Client: The target is a glutaredoxin domain-containing protein: MNVKVYSKVNCFPCKLTKRWLSEHNVNYDYEEFDPKEEADYAVVRERLMEYGFMSFPVVTITDDENNVINKWSGFAPNKLKSLIK
The starting antibody Fv is: VH: DVQLQESGPSLVKPSQTLSLTCSVTGDSIKSHFWSWIRKFPGNRLEYMGYVDNEGDPHYNPSLKSRISITRDTSKNQYYLDLNSVTTEDTATYYCANELLEYWGQGTLVTVSA VL: DIVLTQSPATLSVTPGNSVSLSCRASQSVYSYLHWYQQKSHESPRLLIKYASQLASGIPSRFRGRGRGTRFRLSINSVETEDFGMYFCQQFYSSNMTFGGGTKLEIK

Predicted structure:
């Protein structure tokens, strides 16, 4: 399973999500986007809107075939707990 | 339960450095983020910054390079240093956890000649 | 900086009546907003977290609502211990900010 966190600069709930994953020894990829870098930010924003989310952080869980198993938005410890079996 | 307690001088002269300590009990400061907030006369609250779980700080841009937030995990304490103070830095200073759910009792620091 | 504007600055109420306090953000903070009560000589007390969740130990007469840029705190049947300052606080940005406060006082 692959955990990915989509984030933006100065996003406090994003930093809390990163901290939670690190403290619980969960491997994850972390992408931080700067709204000032318009081209990269626009691509990520459009992708996240396809998931139905408008705010950061967005967490996605994918299998080895890149199928989305689960996804959510926000700092959500109750959902993050499912990753530490 | 987490408890936080501020300590330090109550009077500081202009141009000096204001130095405060927050002692944390009931949890280790190695984890989580830890914050400083101040309340000016007239009931205005200002978030000053935090130190993260790796010991790296984040500062309110309005305080620029005057502020330093550090920690000592062996003492379970974290610190505020505010340089070059003026009378406008007179405030009650609070320490708090990352989501500002637990606050210290606050300590009034007066900056006066 | 995300500016939080609270209104009214002062609200006078007779105990037993209900009130509503406003907090407006200069840009969306989604639901990343807390409400605090602060009485004289006390530290701030968390009332409402994430715009609408009642904090532990807080009476159910307190209710928060809102999302995005407009938030309200309601107090049903105000009690004498409710008088004091009320602040909203956003934590969407690492540059966290507070509103200017609303003073709730006896009429």
């Amino acid at each position: 399973m692959n955990v990915k966190v989509y984030s933006k600069v100065n996003c406090f709930p994003c930093k809390l999500t990163k901290r939670w994953l690190s403290e619980h020894n969960v491997n994850y990829d972390y992408e931080e986007f700067d709204p000032k870098e318009e081209a990269d930010y626009a691509v990520v924003r459009e992708r996240l809107m396809e998931y139905g989310f408008m705010s950061f952080p967005v967490v996605t869980i994918t299998d080895d075939e890149n199928n989305v198993i689960n996804k959510w938005s926000g700092f959500a410890p109750n959902k993050l707990k499912s990753l530490i079996k | 339960d987490v408890q936080l307690q501020e300590s330090g001088p109550s009077l500081v002269k202009p141009s000096q450095t204001l130095s405060l300590t927050c002692s944390v009990t009931g949890d280790s400061i190695k984890s989580h983020f830890w914050s400083w907030i101040r309340k000016f006369p007239g009931n205005r609250l200002e978030y000053m910054g935090y130190v993260d779980n790796e010991g790296d700080p984040h500062y309110n841009p309005s305080l620029k390079s005057r502020i330093s937030i550090t920690r000592d995990t062996s003492k379970n304490q974290y610190y505020l240093d505010l340089n070059s103070v003026t009378t406008e830095d007179t405030a009650t200073y609070y320490c708090a956890n990352e989501l500002l759910e637990y606050w210290g009792q606050g300590t009034l620091v007066t900056v006066s000649a | 900086d995300i500016v939080l504007t609270q209104s009214p600055a002062t609200l006078s109420v007779t105990p037993g009546n209900s009130v509503s306090l406003s907090c407006r953000a200069s840009q969306s903070v989604y639901s990343y907003l807390h409400w605090y009560q602060q009485k004289s000589h006390e530290s701030p007390r968390l009332l409402i977290k994430y715009a609408s969740q009642l904090a532990s130990g807080i009476p159910s007469r307190f209710r928060g609502r809102g999302r995005g840029t407009r938030f309200r705190l309601s107090i049903n049947s105000v009690e004498t211990e409710d008088f004091g300052m009320y602040f909203c606080q956003q934590f969407y940005s690492s540059n966290m900010t507070f509103g200017g406060g609303t003073k709730l006082e006896i009429k």

Consultant: All structures and binding effects here come from computation, not measurement.

Client: Numbering each chain sequentially, what does light-chain Asn95Asp do? The asparagine has no stable target contact.

Consultant: It is predicted to improve binding and becomes the current lead. Asp95 grazes target Asn10, and light-chain Ser93 gains a hydrogen bond to that residue, so the edit may help position CDR-L3.

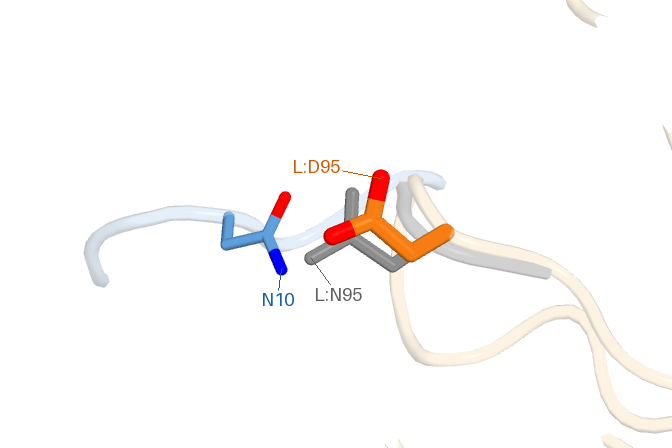
Light-chain Asn95Asp beside target Asn10, with the old side chain gray, the new one orange and the target blue. These views use one predicted model apiece and draw its polar contacts as dashes; the text goes by what most predictions agree on, which may be fewer bonds.

Client: What about heavy-chain His32Phe + light-chain Ser94Lys? His32 brushes target Arg19 and Glu23, while Ser94 hydrogen-bonds to target Asn10, backbone to backbone.

Consultant: Predicted affinity decreases sharply. No reliable pose emerges to explain why, and neither edit can be blamed individually.

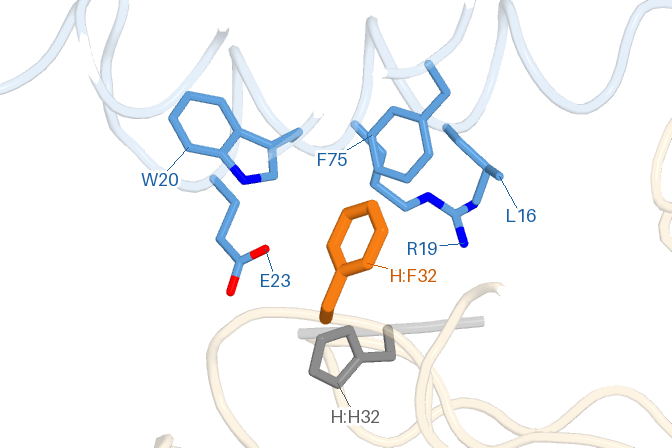
Heavy-chain His32Phe near target Leu16, Arg19 and Glu23.

Client: And light-chain Tyr32Arg? The tyrosine rests against target Pro13 and hydrogen-bonds to the backbone of target Phe56.

Consultant: That is a large predicted loss. Arginine keeps both contacts, but light-chain Tyr92 stops packing against Pro13. The damage may be indirect, though the contacts hardly explain its size.

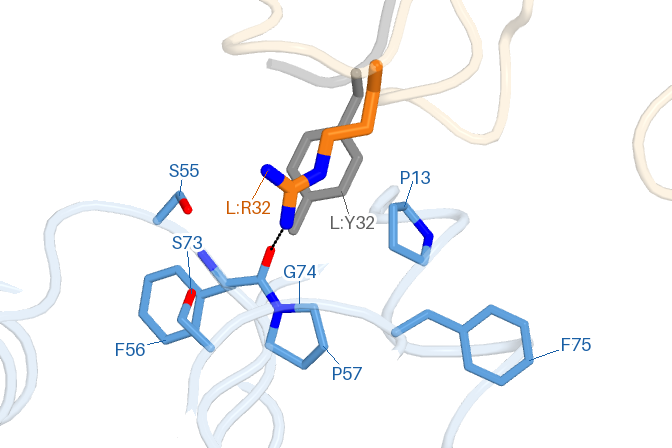
Light-chain Tyr32Arg near target Pro13, Ser55 and Phe56.

Client: Heavy-chain Ser31 makes a backbone hydrogen bond to target Arg19. How does Ser31Asn fare?

Consultant: It is predicted to be neutral, so serine stays. Asparagine keeps that bond, presumably because it needs no particular side chain, and adds packing against target Glu23 without evident benefit.

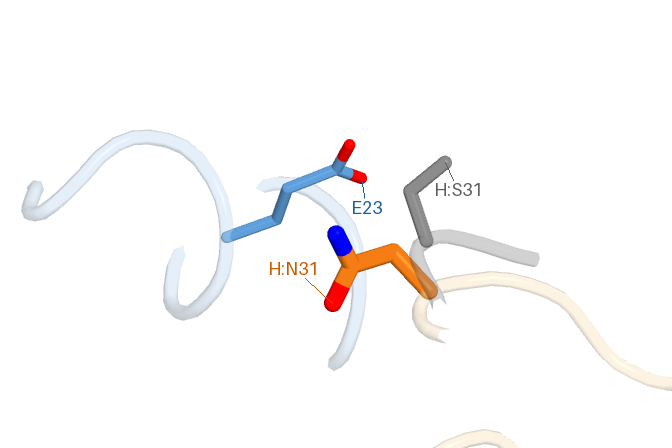
Heavy-chain Ser31Asn beside target Glu23.

Client: What of heavy-chain Phe33Tyr + Tyr50Leu? Phe33 sits against target Phe12, Lys15, Leu16 and Arg19, and Tyr50 also meets Phe12.

Consultant: The modelled interface deteriorates badly. Leu50 still reaches Phe12. Tyr33 gains a hydrogen bond to the Lys15 backbone, but both it and heavy-chain Glu98 lose Leu16. Poorer packing against this helix may contribute, though this variant cannot separate the edits.

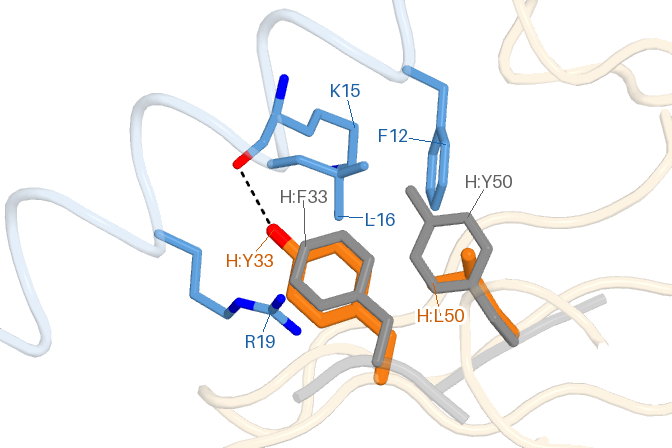
Heavy-chain Phe33Tyr + Tyr50Leu with target Phe12, Lys15, Leu16 and Arg19.

Client: And heavy-chain Tyr50Leu alone, replacing that ring against target Phe12?

Consultant: Predicted affinity is about unchanged, and Tyr50 stays. Leucine only skims Phe12. Elsewhere, heavy-chain Glu98 and Leu99 lose target Leu16, while light-chain Tyr92 gains a hydrogen bond to the target's Phe56 backbone. Such shifts may offset each other.

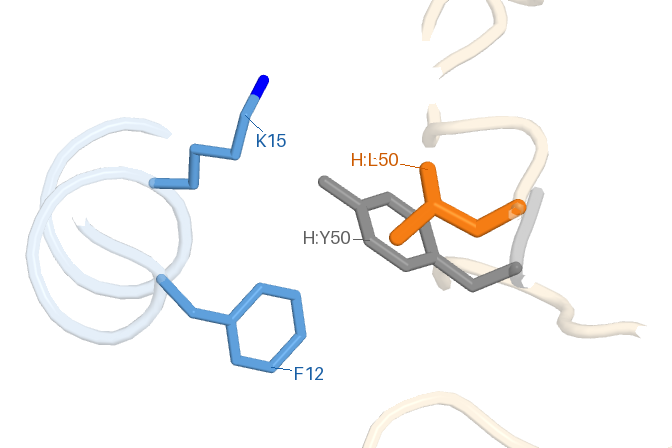
Heavy-chain Tyr50Leu beside target Phe12 and Lys15.

Client: What does light-chain Tyr32Leu do, where the tyrosine engages target Pro13 and Phe56?

Consultant: It is predicted to impair binding. Leucine still meets Pro13, but its side chain cannot hydrogen-bond to Phe56, and light-chain Tyr92 again loses Pro13. Hydrophobic contact alone seems insufficient here.

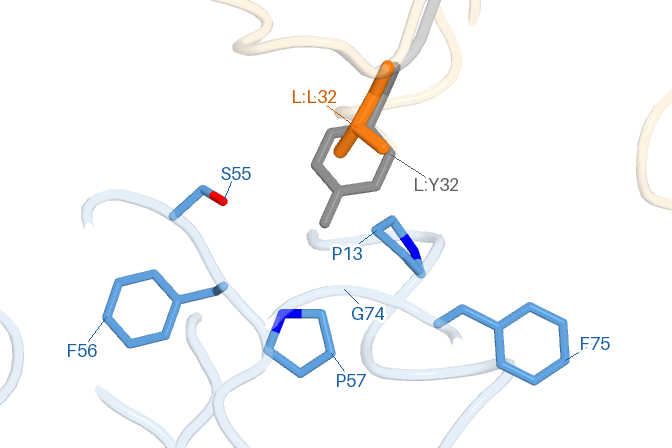
Light-chain Tyr32Leu near target Pro13, Phe56 and Gly74.

Client: How about heavy-chain Phe33Tyr alone, in the ring's seat among target Phe12, Lys15, Leu16 and Arg19?

Consultant: It is predicted to be strongly deleterious, with no trustworthy pose. Perhaps the site is too snug for an added polar hydroxyl. Since heavy-chain Tyr50Leu is tolerated, Phe33Tyr probably accounts for their joint loss.

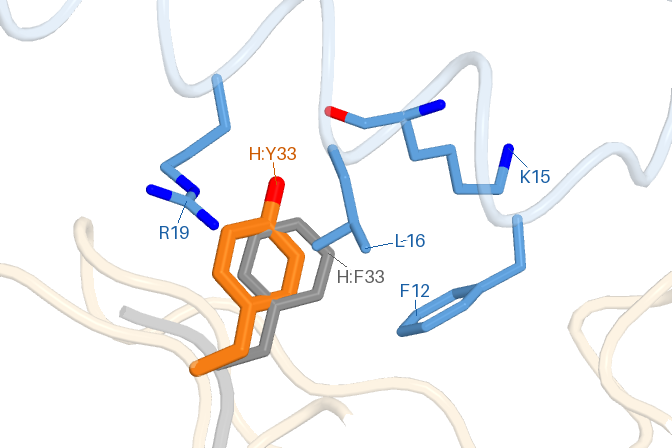
Heavy-chain Phe33Tyr laid onto the earlier design's pose, with target Phe12, Lys15, Leu16 and Arg19.

Client: And light-chain Tyr32Asp, placing an acid where tyrosine meets target Pro13 and Phe56?

Consultant: Predicted affinity decreases. Aspartate scarcely reaches Pro13 and loses the Phe56 bond, probably because it is too short. Light-chain Tyr92 also loses Pro13, and a new hydrogen bond from light-chain Ser94 to target Lys15 apparently cannot compensate.

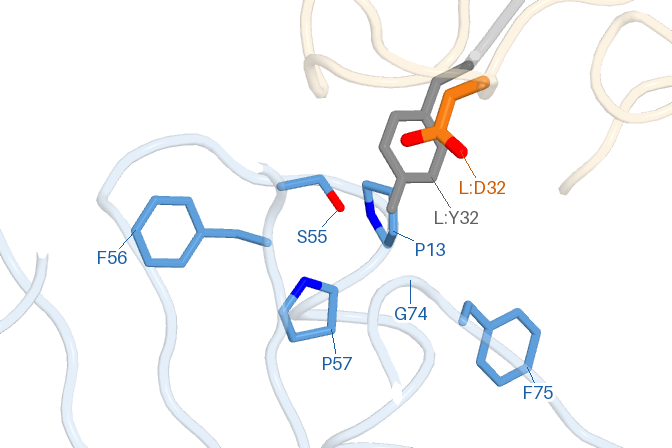
Light-chain Tyr32Asp near target Pro13, Ser55 and Phe56.

Client: Heavy-chain Glu98, in CDR-H3, lies against target Leu16 and forms a salt bridge with target Arg19. What does Glu98Asp change?

Consultant: There is no clear predicted gain or loss, so Glu98 remains. Aspartate preserves both contacts, and light-chain Tyr32 adds a hydrogen bond to the target's Phe75 backbone. Either acid seems long enough.

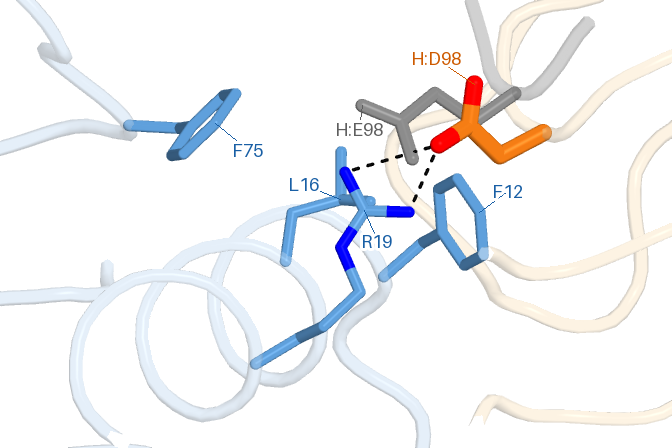
Heavy-chain Glu98Asp near target Leu16, Arg19 and Phe75.

Client: What about light-chain Tyr92Asp? This tyrosine lies against target Lys8 and Pro13, and shares a backbone hydrogen bond with target Phe12.

Consultant: The modelled interface improves, and the edit joins light-chain Asp95 in the current lead. Asp92 keeps the backbone bond and forms a salt bridge with Lys8. That charge pairing likely outweighs the lost packing, including that of light-chain Phe91 against Phe12.

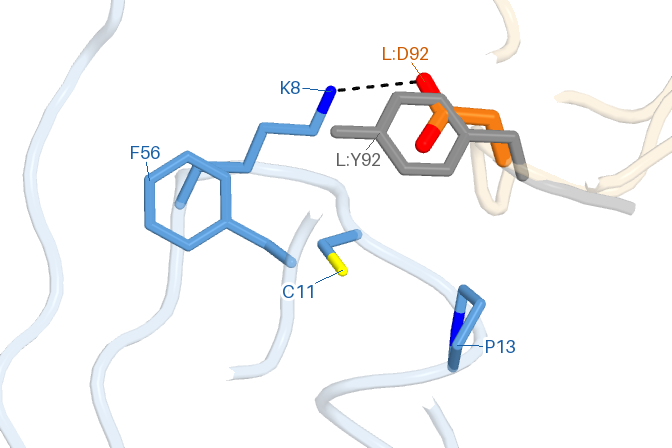
Light-chain Tyr92Asp near target Lys8 and Pro13.

Client: And heavy-chain His32Phe + light-chain Met96Gln? His32 now hydrogen-bonds to target Arg19, and Met96 touches target Phe12.

Consultant: Predicted affinity increases, and both edits enter the current lead. Phe32 lies against Arg19, while Gln96 still meets Phe12. Heavy-chain Ser31 gains packing and a hydrogen bond with target Glu23, and light-chain Phe91 regains Phe12. The helix may fit more closely, but neither edit earns the credit alone. The result also casts suspicion on light-chain Ser94Lys in the earlier pairing.

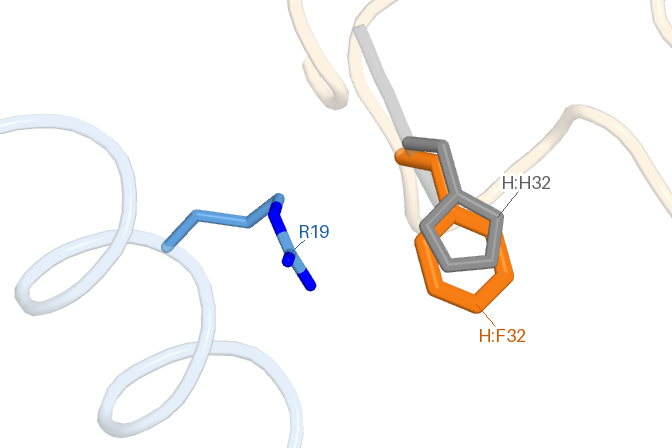
Heavy-chain His32Phe beside target Arg19.

Client: How does light-chain Tyr32Arg behave in this background? The tyrosine now touches target Pro13, Ser55, Phe56 and Gly74.

Consultant: Here it is predicted to be neutral, and tyrosine stays. Arginine keeps Pro13 and the Phe56 backbone bond and hydrogen-bonds to Ser55, while light-chain Asp92 loses its salt bridge. The earlier penalty may have depended on disturbing light-chain Tyr92, which is now absent.

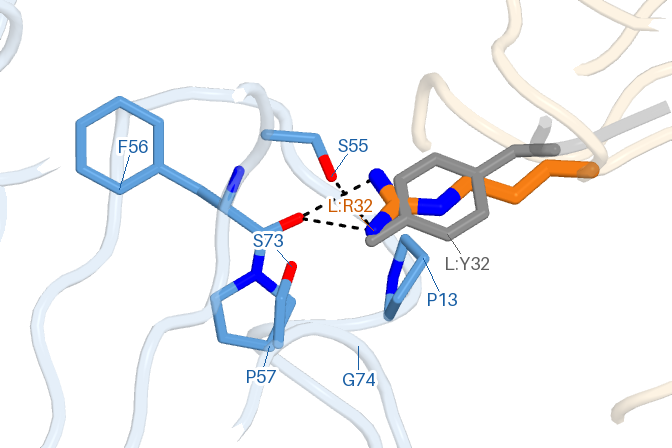
Light-chain Tyr32Arg near target Pro13, Ser55, Phe56 and Gly74.

Client: What about the reversion light-chain Asp92Tyr, replacing the acid paired with target Lys8?

Consultant: It is predicted to impair binding. Tyrosine packs against Lys8 and target Pro13 and hydrogen-bonds to the target's Phe56 backbone. However, the salt bridge disappears, and heavy-chain Ser31 loses target Glu23. Charge appears more useful than bulk here.

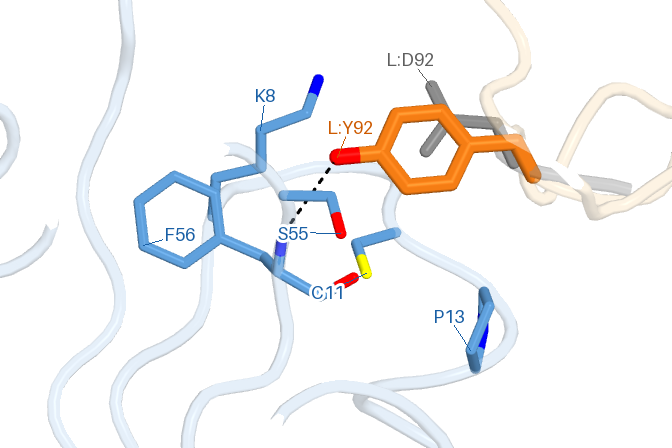
Light-chain Asp92Tyr near target Lys8, Pro13 and Phe56.

Client: And heavy-chain Phe32Lys + light-chain Asp92Leu? Phe32 rests on target Arg19, and Asp92 pairs with target Lys8.

Consultant: Together they give a predicted loss. Lys32 forms a salt bridge with target Glu23 but brings its positive charge close to Arg19. Leu92 keeps only the backbone bond to target Phe12. Repulsion, the missing Lys8 pairing or both could be responsible.

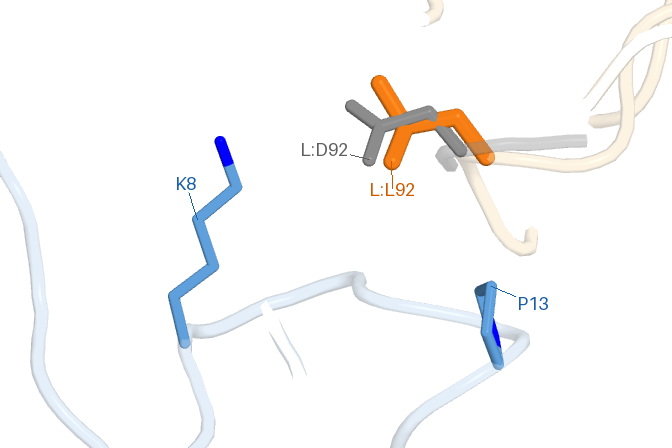
Light-chain Asp92Leu beside target Lys8 and Pro13.

Client: Light-chain Tyr50, in CDR-L2, only grazes target Phe75. What happens with Tyr50His?

Consultant: Predicted binding holds steady, and the edit is not kept. Histidine makes no persistent target contact, suggesting that this position contributes little.

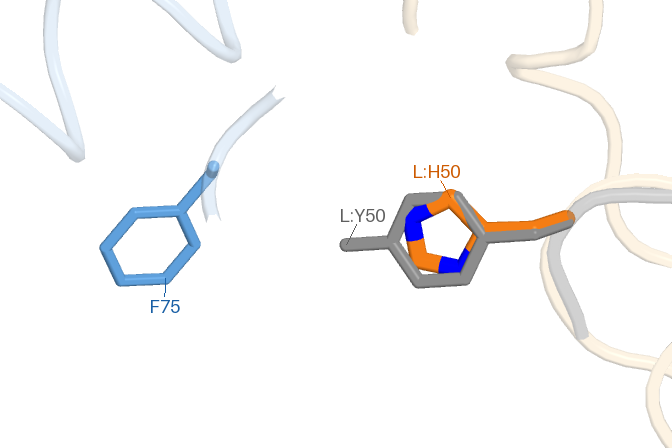
Light-chain Tyr50His beside target Phe75.

Client: And light-chain Tyr30Thr, where the ring covers target Met54 and Ser55?

Consultant: It is predicted to be neutral, leaving the current lead unchanged. Threonine retains Ser55 but gives up Met54, so that contact seems dispensable.

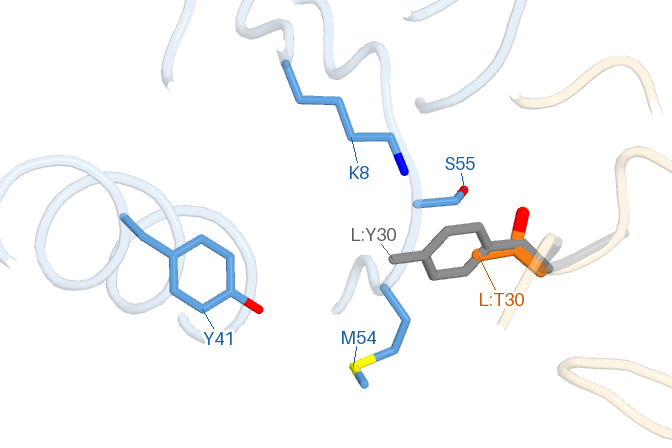
Light-chain Tyr30Thr near target Met54 and Ser55.

Client: Which design comes out best overall?

Consultant: The one carrying heavy-chain His32Phe and light-chain Tyr92Asp + Asn95Asp + Met96Gln. It shows a large predicted gain over the start, with a confidently modelled interface. Its sequence is: VH: DVQLQESGPSLVKPSQTLSLTCSVTGDSIKSFFWSWIRKFPGNRLEYMGYVDNEGDPHYNPSLKSRISITRDTSKNQYYLDLNSVTTEDTATYYCANELLEYWGQGTLVTVSA VL: DIVLTQSPATLSVTPGNSVSLSCRASQSVYSYLHWYQQKSHESPRLLIKYASQLASGIPSRFRGRGRGTRFRLSINSVETEDFGMYFCQQFDSSDQTFGGGTKLEIK

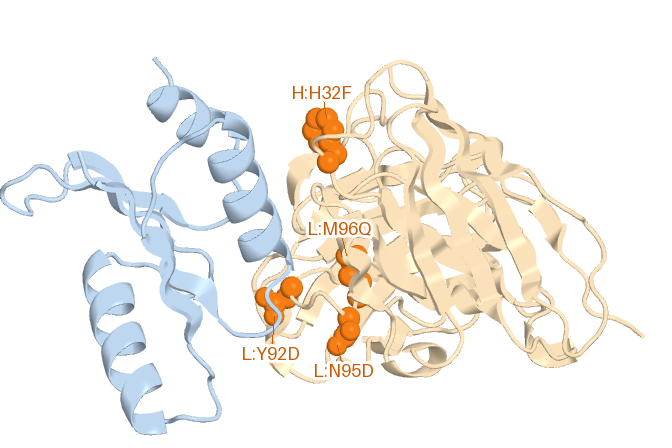
The final complex, with the target pale blue, the binder pale orange and side chains that differ from the start as orange spheres.

Client: What does this target want from a binder?

Consultant: Along the target helix from Phe12 to Glu23, the predictions favor close packing, above all from phenylalanine at heavy-chain 33. Either acid at heavy-chain 98 can pair with target Arg19. Heavy-chain Phe32 against Arg19 and light-chain Gln96 against Phe12 are favored as a pair.

In light-chain CDR-L3, they favor aspartate at 92 facing target Lys8 and aspartate at 95 beside target Asn10, with backbone hydrogen bonds from positions 92 and 94. Light-chain 32 suits a side chain that both covers target Pro13 and hydrogen-bonds to the target's Phe56 backbone. Tyrosine serves most consistently, while arginine depends on the background.

The predictions argue against tyrosine at heavy-chain 33 and leucine or aspartate at light-chain 32. Lysine at heavy-chain 32 or light-chain 94 and leucine at light-chain 92 are suspect, though seen only in paired edits. Heavy-chain 31 and 50 and light-chain 30 and 50 appear more forgiving.